# Fitting a nanobody to a SET domain

A surface that mixes greasy side chains with charges and exposed backbone is awkward to cover. Its hydrocarbon needs a partner of matching shape, while each polar group buried along the way needs a substitute for the water it loses. Our target, a SET domain-containing protein-lysine N-methyltransferase from Bacteroidota, offers such a site, spread over short helices and loops.

The target sequence: MLHVPGLYIAPVREKGRGVFCGHDLQPGDTIELCPLLFIPGHQLPTIHQTVFHDYYFLWPGPQGAACIALGYGSLYNHDRDPNAEVIMDTEAGMLEIRCLQTISAGNEILIDYTGGGAPEAPIWFQEV

The starting binder, a 124-residue nanobody: QVQLVESGGGLVQAGGSLRLSCAASRRDDVIYEAAWFRQAPGKEREFVAKILVTRSITTYGDSVKGRFTISRDKGKNTVYLQMDSLKPEDTAVYYCAAYIVVEEDDDYYWYDYWGQGTQVTVSS

Structure prediction before any mutation:
């Protein structure tokens, strides 16, 4: 597993946790390259009865219908104006968190979960 | 065959409230993301709200922010649109759309589906 030094979990206002880094991050940095725990589609109804319902990503590759990203991968919080992006390498079966904007040390790393990530996702997923 | 089942439309006075529901017809179908759109006569279809069900992340159209709330019921595989402070301008046919996982022959597939629409009429 590869990630930048200094990633950590800390409380976020309004009861929760977020992912942070103790060092500045620059656009284009690979923040984390996450191994994945793949979920077969037939297990998704069961997953939706558990807390894992809030942590999986849709997966467009052949390894499974969905996945949990290990390391910090499934723990990054959402923002509509994210400072990092999720990149799915469906050939390697890996998920990268890549820096989009300068993130000063101690500022939360945020991604945009909307749009589903699937290549065949309908255009309406992209609405504001 | 998967269907989205809409309910809750009707006639209401201005200032009133309605709650629309959208549910996948089969129990094992999983809604991943869902949206409401509306279309008034003579107008283009307008985005109203969407929810990423797995993380309850919501987005609203500008004309409904603060008045409408999209939500989900994990146990019922159902998405709701609570519409408060209704105005005559909210009169439209409301459509549910959803991105759903469906089981077919030992495999699972992702499809988008649209409901048939439900009329909401807000009188002065």
């Amino acid at each position: 597993m590869l990630h930048v030094p200094g990633l950590y979990i800390a409380p976020v206002r309004e009861k929760g946790r977020g992912v942070f880094c103790g060092h500045d991050l620059q656009p284009g940095d690979t923040i984390e390259l996450c191994p994945l725990l793949f979920i077969p589609g037939h297990q998704l109804p069961t997953i939706h009865q558990t807390v894992f319902h809030d942590y999986y990503f849709l997966w467009p590759g052949p390894q499974g219908a969905a996945c949990i990203a290990l390391g910090y991968g499934s723990l990054y919080n959402h923002d509509r104006d994210p400072n990092a992006e999720v990149i799915m390498d469906t050939e390697a079966g890996m998920l990268e968190i890549r820096c989009l904007q300068t993130i000063s040390a101690g500022n939360e790393i945020l991604i945009d979960y909307t749009g589903g990530g699937a290549p065949e996702a309908p255009i309406w997923f992209q609405e504001v | 065959q998967v269907q989205l089942v809409e309910s809750g439309g009707g006639l209401v006075q201005a200032g009133g409230s309605l709650r629309l529901s959208c549910a996948a017809s089969r129990r094992d179908d999983v809604i991943y993301e869902a949206a409401w759109f509306r279309q008034a006569p003579g107008k283009e279809r307008e985005f109203v709200a969407k929810i990423l069900v797995t993380r309850s992340i919501t987005t609203y159209g500008d004309s409904v922010k603060g008045r409408f709330t999209i939500s989900r019921d994990k146990g019922k595989n159902t998405v709701y649109l609570q519409m408060d402070s209704l105005k005559p301008e909210d009169t439209a046919v409301y459509y549910c759309a959803a991105y759903i996982v469906v089981e077919e022959d030992d495999d699972y597939y992702w499809y988008d589906y649209w409901g048939q629409g439900t009329q909401v009429t807000v009188s002065s």

Residues are numbered sequentially along each chain, not by an antibody scheme. Every structure here, and every verdict on whether binding rises, falls or holds, comes from computation rather than measurement. Each step makes one or more replacements in the incumbent, the best design so far, and is compared with it.

## CDR1 and the hydrophobic surface

Step 1 is V30A. The binder's Val30, in CDR1, rests against Leu44, Pro45 and His48 on a target helix. Predicted binding is reduced. Alanine still reaches the leucine and proline but loses the histidine, suggesting that in this setting it leaves the patch underfilled.

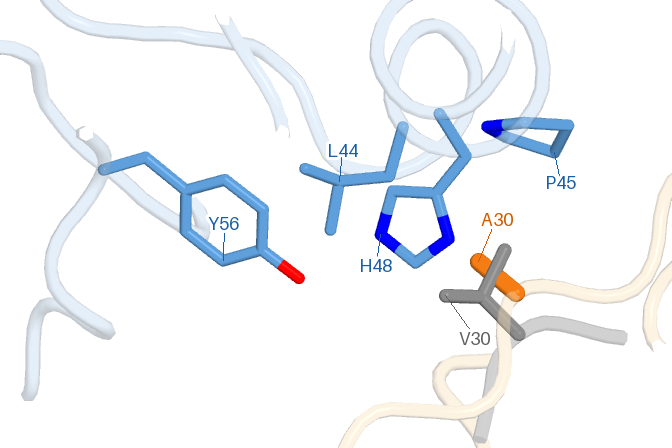
V30A beside target Leu44, Pro45 and His48, with the old side chain gray, the new one orange and target residues blue. Here and below, any dashes link polar atoms that lie close in one sampled model; a bond that most other predictions lack is treated as absent in the text.

Step 2 combines Y32M/Y99I/D112E. Tyr32 of CDR1 lies against target Tyr56, Leu58 and Gly116. In CDR3, Tyr99 meets target Leu58, Trp124 and Phe125, while Asp112 has no lasting contact. The calculation strongly disfavors the combination and finds no reliable binding arrangement. Removing two aromatic rings from a hydrophobic surface is a plausible cause, though the replacements cannot be judged separately here.

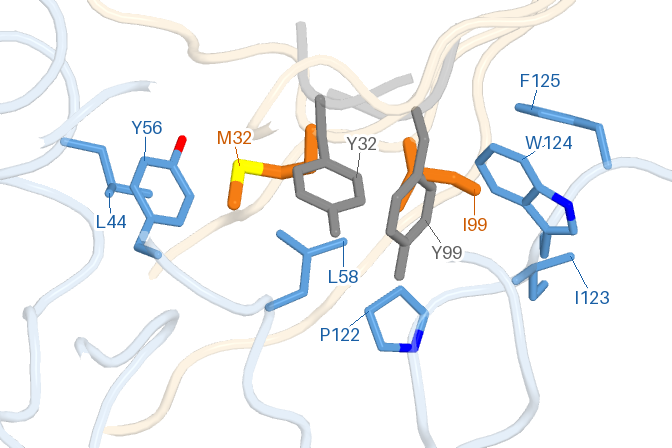
Y32M/Y99I with target Tyr56, Leu58, Trp124 and Phe125.

Step 3, A34I, enlarges a CDR1 alanine that only grazes target Trp124. It comes out behind in the prediction. The isoleucine finds no stable partner on the target, and the salt bridge from framework Arg72 to target Asp54 disappears. The added bulk may be nudging the binder's own loops instead of filling the interface.

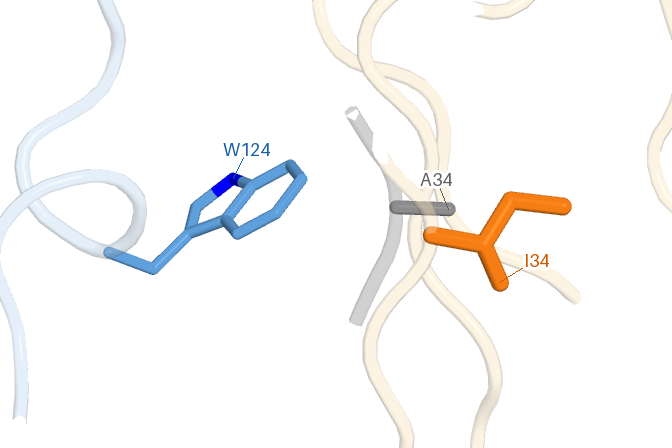
A34I near target Trp124.

## CDR2 and CDR3 on the target's helices

Step 4 is R55E/Y108D/W110I. Arg55, in CDR2, hydrogen-bonds to the backbone of target Asp54, Tyr55 and Tyr56 and leans on Tyr113. In CDR3, Tyr108 covers target Gly41 and His42, and Trp110 covers target Leu44 and Leu58. Predicted binding is much weaker, with no credible docked structure. A charge reversal and the loss of two rings arrive together, and any of them could be responsible.

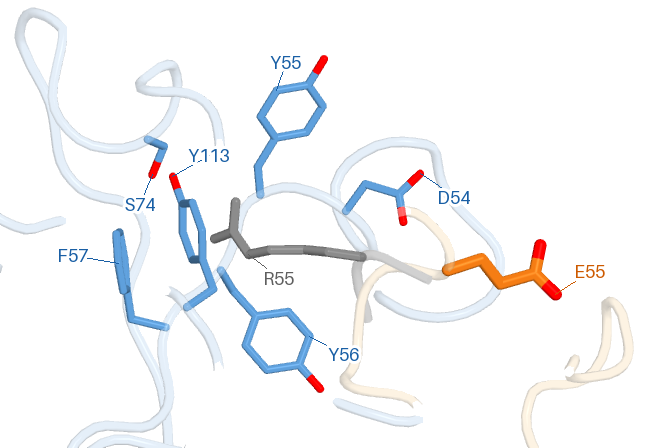
R55E, laid onto the earlier design's pose, with target Asp54, Tyr55, Tyr56 and Tyr113.

Step 5 makes V101L in CDR3, where the valine touches target Leu44. The calculation favors it. Leucine keeps that contact and extends to target Gly41, while the binder's Thr59 picks up target Pro119. Glycine leaves open space on a helix surface, which the longer side chain probably fills. The V101L design becomes the incumbent.

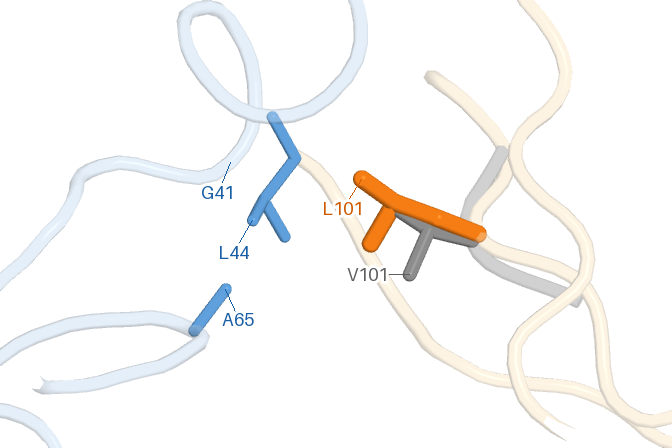
V101L against target Gly41 and Leu44.

Step 6, V53T, puts a hydroxyl in place of a methyl on a CDR2 residue that brushes target His48. Predicted binding is essentially unchanged. Threonine only skims target Asp54. The binder's Gly75 and Lys76 gain hydrogen bonds while its Val30 and Trp110 lose hydrophobic contacts, so the effects may cancel. The incumbent keeps valine.

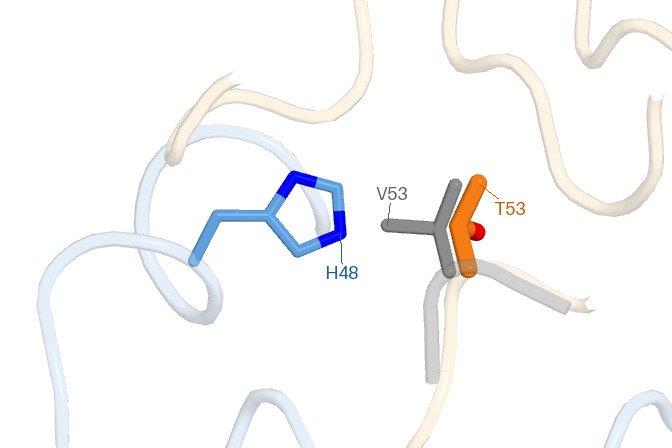
V53T near target His48.

Step 7 is R55I. In the incumbent, this arginine hydrogen-bonds to the backbone of target Asp54, Tyr55 and Ser74, and to Tyr113. The variant falls far behind in the prediction and cannot be placed on the target with confidence. Isoleucine is short and has no side-chain donors, so it presumably leaves that polar pocket unsatisfied.

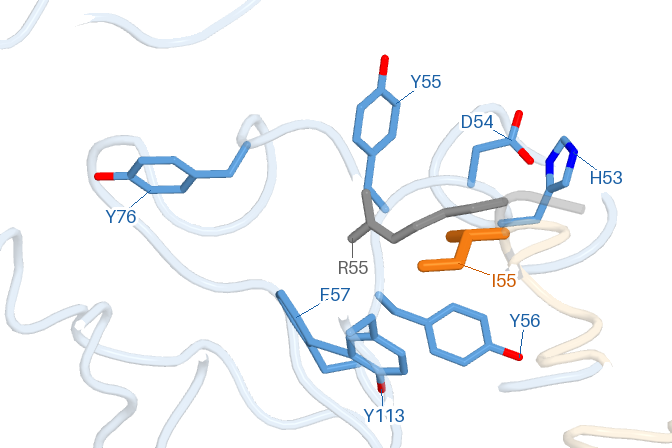
R55I among target Asp54, Tyr55, Tyr56 and Tyr113.

## Where CDR1 and CDR2 meet the target

Step 8 brings together D28N/V30A/V53T. The binder's Asp28 is at the fringe of target Pro45, Val30 sits on target Leu44, Pro45 and His48, and Val53 is just within reach of that histidine. Predicted binding is improved, and all three replacements are carried forward.

Asn28 remains peripheral, Ala30 contacts target Pro45 and His48, and the binder's Thr53 now hydrogen-bonds to target His53, with its Thr54 settling against the same residue. Earlier, V30A alone was disfavored and V53T alone was neutral. The loops may fit differently in combination, or removing the charge at 28 may matter, but D28N is never tested by itself.

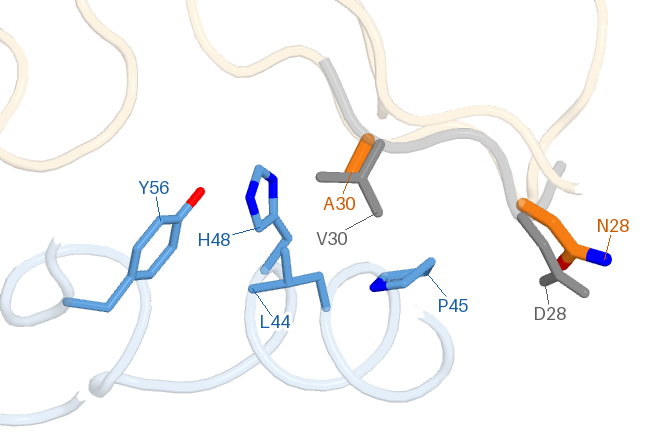
D28N/V30A beside target Leu44, Pro45 and His48.

Step 9 is E33F/A34W/R55F. In CDR1, Glu33 contacts target Ile123 and Ala34 lightly touches it, while Arg55 is bonded to the backbone of target residues 54 to 56. This trio is heavily disfavored by the calculation. The binder shifts: Phe33 meets target Pro122, Trp124 and Phe125, Trp34 finds no consistent partner, and Phe55 lies among the target's aromatic rings without the arginine's side-chain hydrogen bonds. The new hydrophobic contact apparently cannot repay what is lost, though no single replacement can be blamed.

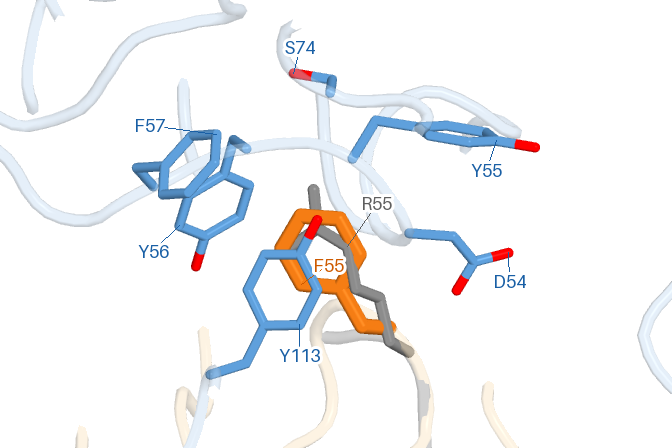
R55F with target Asp54, Tyr55, Tyr56, Phe57 and Tyr113.

Step 10 takes Y32M alone, at a tyrosine that spans target Tyr56 and Leu58. Predicted binding drops sharply. Methionine retains only the leucine, the binder moves, and its Trp110 parts from target Leu44. A flexible chain seems a poor substitute for a flat ring bridging two neighbors. This replacement could also account for much of step 2.

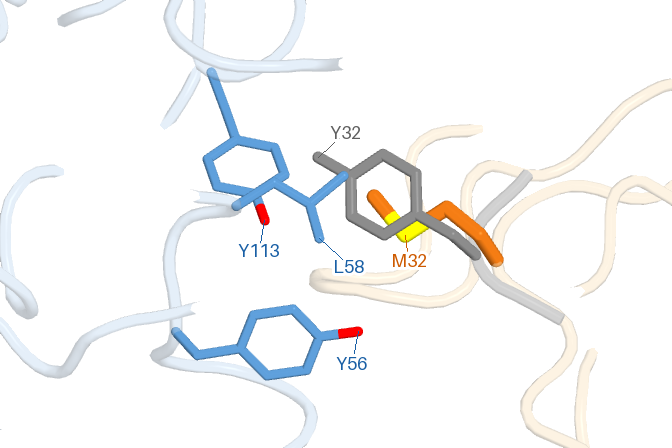
Y32M with target Tyr56 and Leu58.

Step 11, R55Y, returns to the arginine that bonds to the target backbone and lies along Tyr113. The prediction puts it far behind, with no dependable complex. Tyrosine is large and can donate a hydrogen bond, but one hydroxyl on a rigid ring probably cannot mimic a guanidinium group, which presents donors in several directions from a flexible stalk.

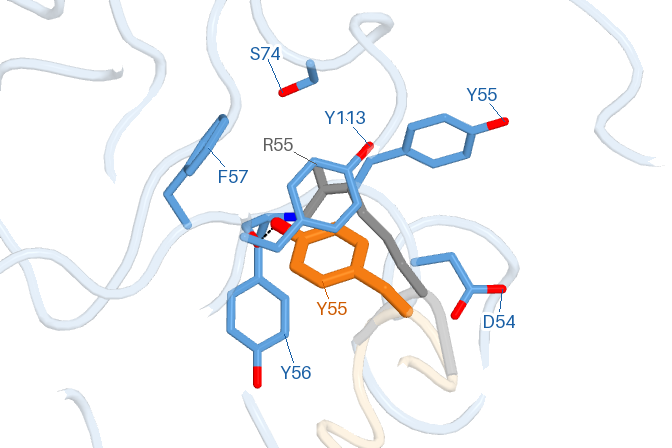
R55Y among target Asp54, Tyr55, Tyr56 and Ser74.

Step 12 is A30V/T53I/T54I. The binder's Ala30 touches target Pro45 and His48, and its two threonines hydrogen-bond to target His53, with Thr54 using the backbone. Predicted binding is weaker. Val30 keeps only His48, Ile53 grazes target Asp54, and Ile54 moves over to target Asp54, Tyr56 and Tyr113. Both threonine bonds vanish, as does framework Arg72's hold on target His53. Losing this polar cluster is a likely cost, although the valine's share is unknown.

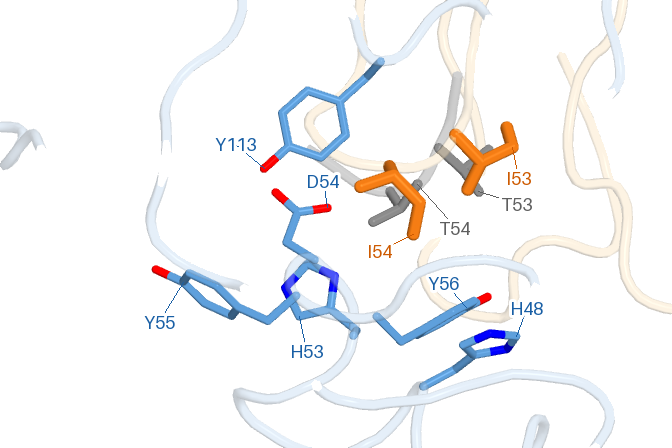
T53I/T54I around target His53, Asp54 and Tyr56.

## The rim around target Pro45

Step 13 makes D29V, at a CDR1 aspartate with no persistent target contact. It comes out ahead in the prediction. Valine makes only glancing contact with target Pro45, but the binder's neighboring Asn28 now rests against that proline. Trading a carboxylate for a nonpolar group may let the loop lie closer to the hydrophobic ring. The D29V design takes over as incumbent.

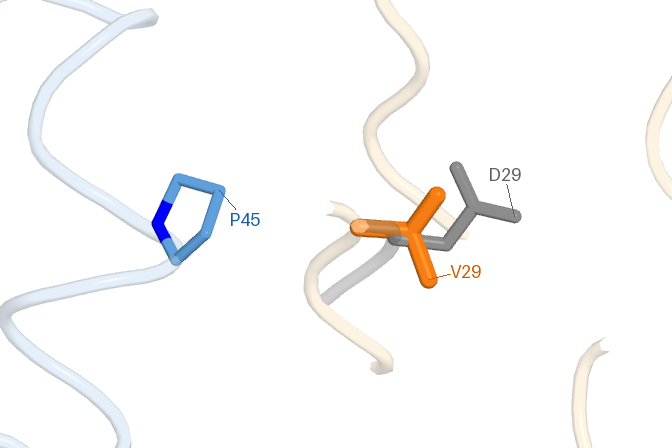
D29V near target Pro45.

Step 14 is A30L, where the alanine now touches target Leu44, Pro45 and His48. The calculation disfavors it by a wide margin. Leucine keeps Leu44 and His48, but the binder is displaced: both it and Asn28 lose target Pro45, and the bond from the binder's Thr53 to target His53 breaks. A spot that has accommodated valine and alanine appears too tight for leucine.

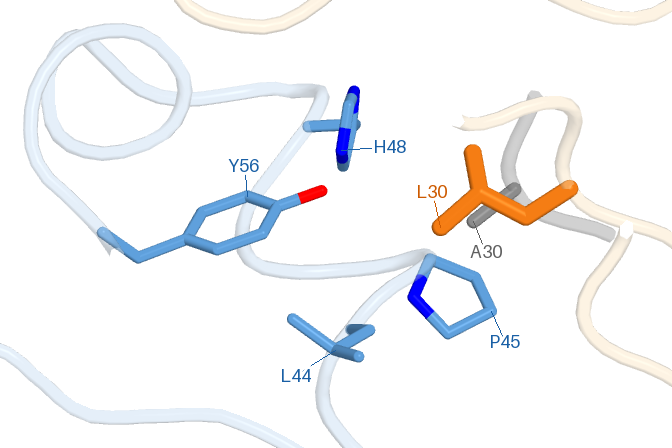
A30L against target Leu44, Pro45 and His48.

## Polar side chains along CDR2

Step 15, T53K, replaces the binder threonine that hydrogen-bonds to target His53. Predicted binding is greatly reduced. Lysine makes plenty of contact, touching target His48, His53 and Tyr56 and bonding to the backbone of the latter two. Yet the binder shifts, giving up contacts with target Pro45, Glu120 and Ile123. Room for the long side chain seems to come at the expense of the wider fit.

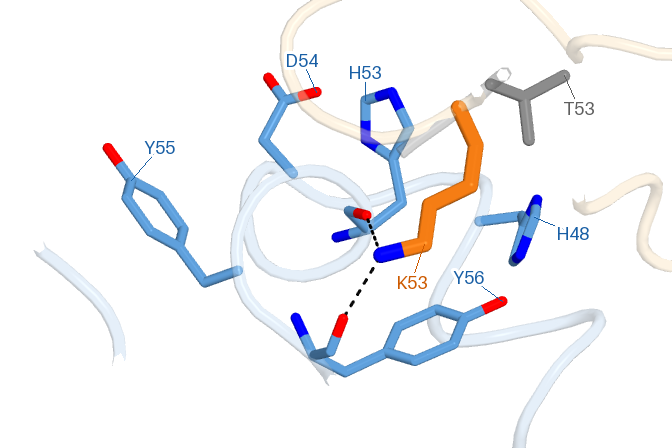
T53K with target His48, His53 and Tyr56.

Step 16 is T59N, at a CDR2 threonine resting on target Pro119. The calculation leaves it about level with the incumbent. Asparagine exchanges that contact for a hydrogen bond to target Arg80, and the binder's Glu33 loses target Ile123. It looks like an even trade, and threonine stays.

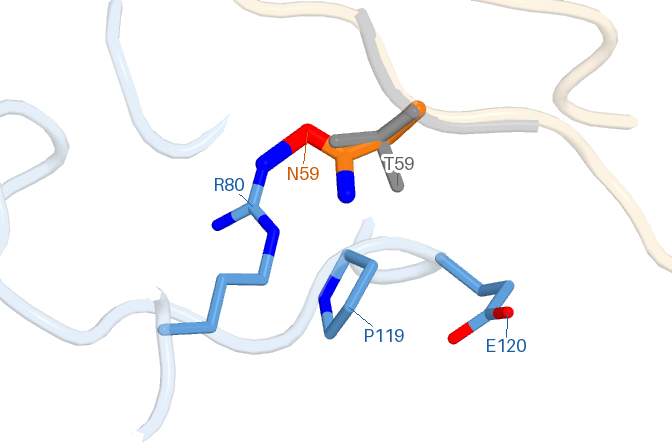
T59N with target Arg80 and Pro119.

Step 17 makes T54H, where the binder's threonine nestles against target His53 and bonds to its backbone. Much weaker binding is predicted. The new histidine bonds instead to the backbone of target Asp54 and Tyr56, while the binder's Arg55 loses its backbone bonds to target Tyr55 and Tyr56. Like isoleucine in step 12, the larger residue moves toward target Tyr113, probably intruding on the arginine's site.

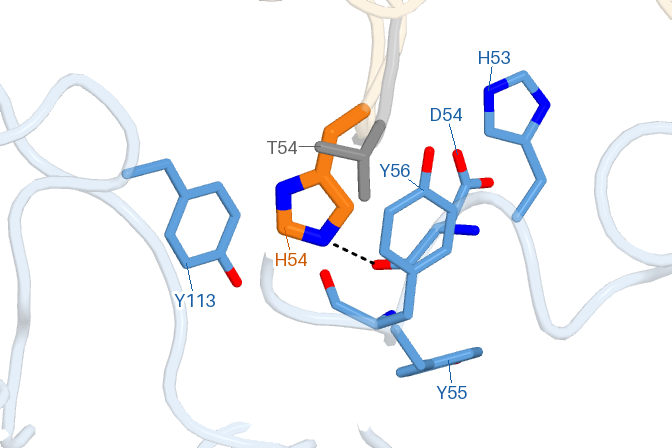
T54H with target His53, Asp54, Tyr56 and Tyr113.

## What this target asks of a binder

The best design overall is the incumbent from step 13, carrying D28N/D29V/V30A/V53T/V101L. Its predicted binding is much stronger than the starting nanobody's, and its interface is modelled with confidence.

The final sequence: QVQLVESGGGLVQAGGSLRLSCAASRRNVAIYEAAWFRQAPGKEREFVAKILTTRSITTYGDSVKGRFTISRDKGKNTVYLQMDSLKPEDTAVYYCAAYILVEEDDDYYWYDYWGQGTQVTVSS

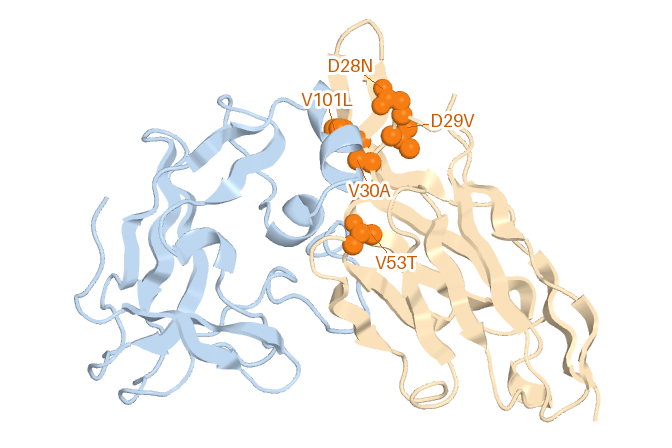
The whole final complex, with the target pale blue, the binder pale orange and side chains that differ from the start as orange spheres.

The predictions favor arginine at binder position 55, donating hydrogen bonds to the target backbone around Asp54 to Tyr56 and at Ser74. Every variant lacking it falls far behind. They also favor tyrosine over methionine at binder position 32, across target Tyr56 and Leu58. Near target His53, compact side chains suit binder positions 53 and 54, with threonines supplying hydrogen bonds and framework Arg72 bridging to target Asp54. Binder position 59 accepts threonine or asparagine.

Along the target helix from Gly41 to His48, the predictions favor carefully sized nonpolar residues: leucine at binder position 101, valine over aspartate at 29, and something small at 30, with alanine or valine depending on its neighbors. The binder's Tyr99, Tyr108 and Trp110 cover further target surface and are sensible to keep, although none is tested alone.

The main things to avoid are extra bulk at binder positions 30, 34, 53 and 54, and any new contact gained by disturbing Arg55 or pushing the nanobody out of place.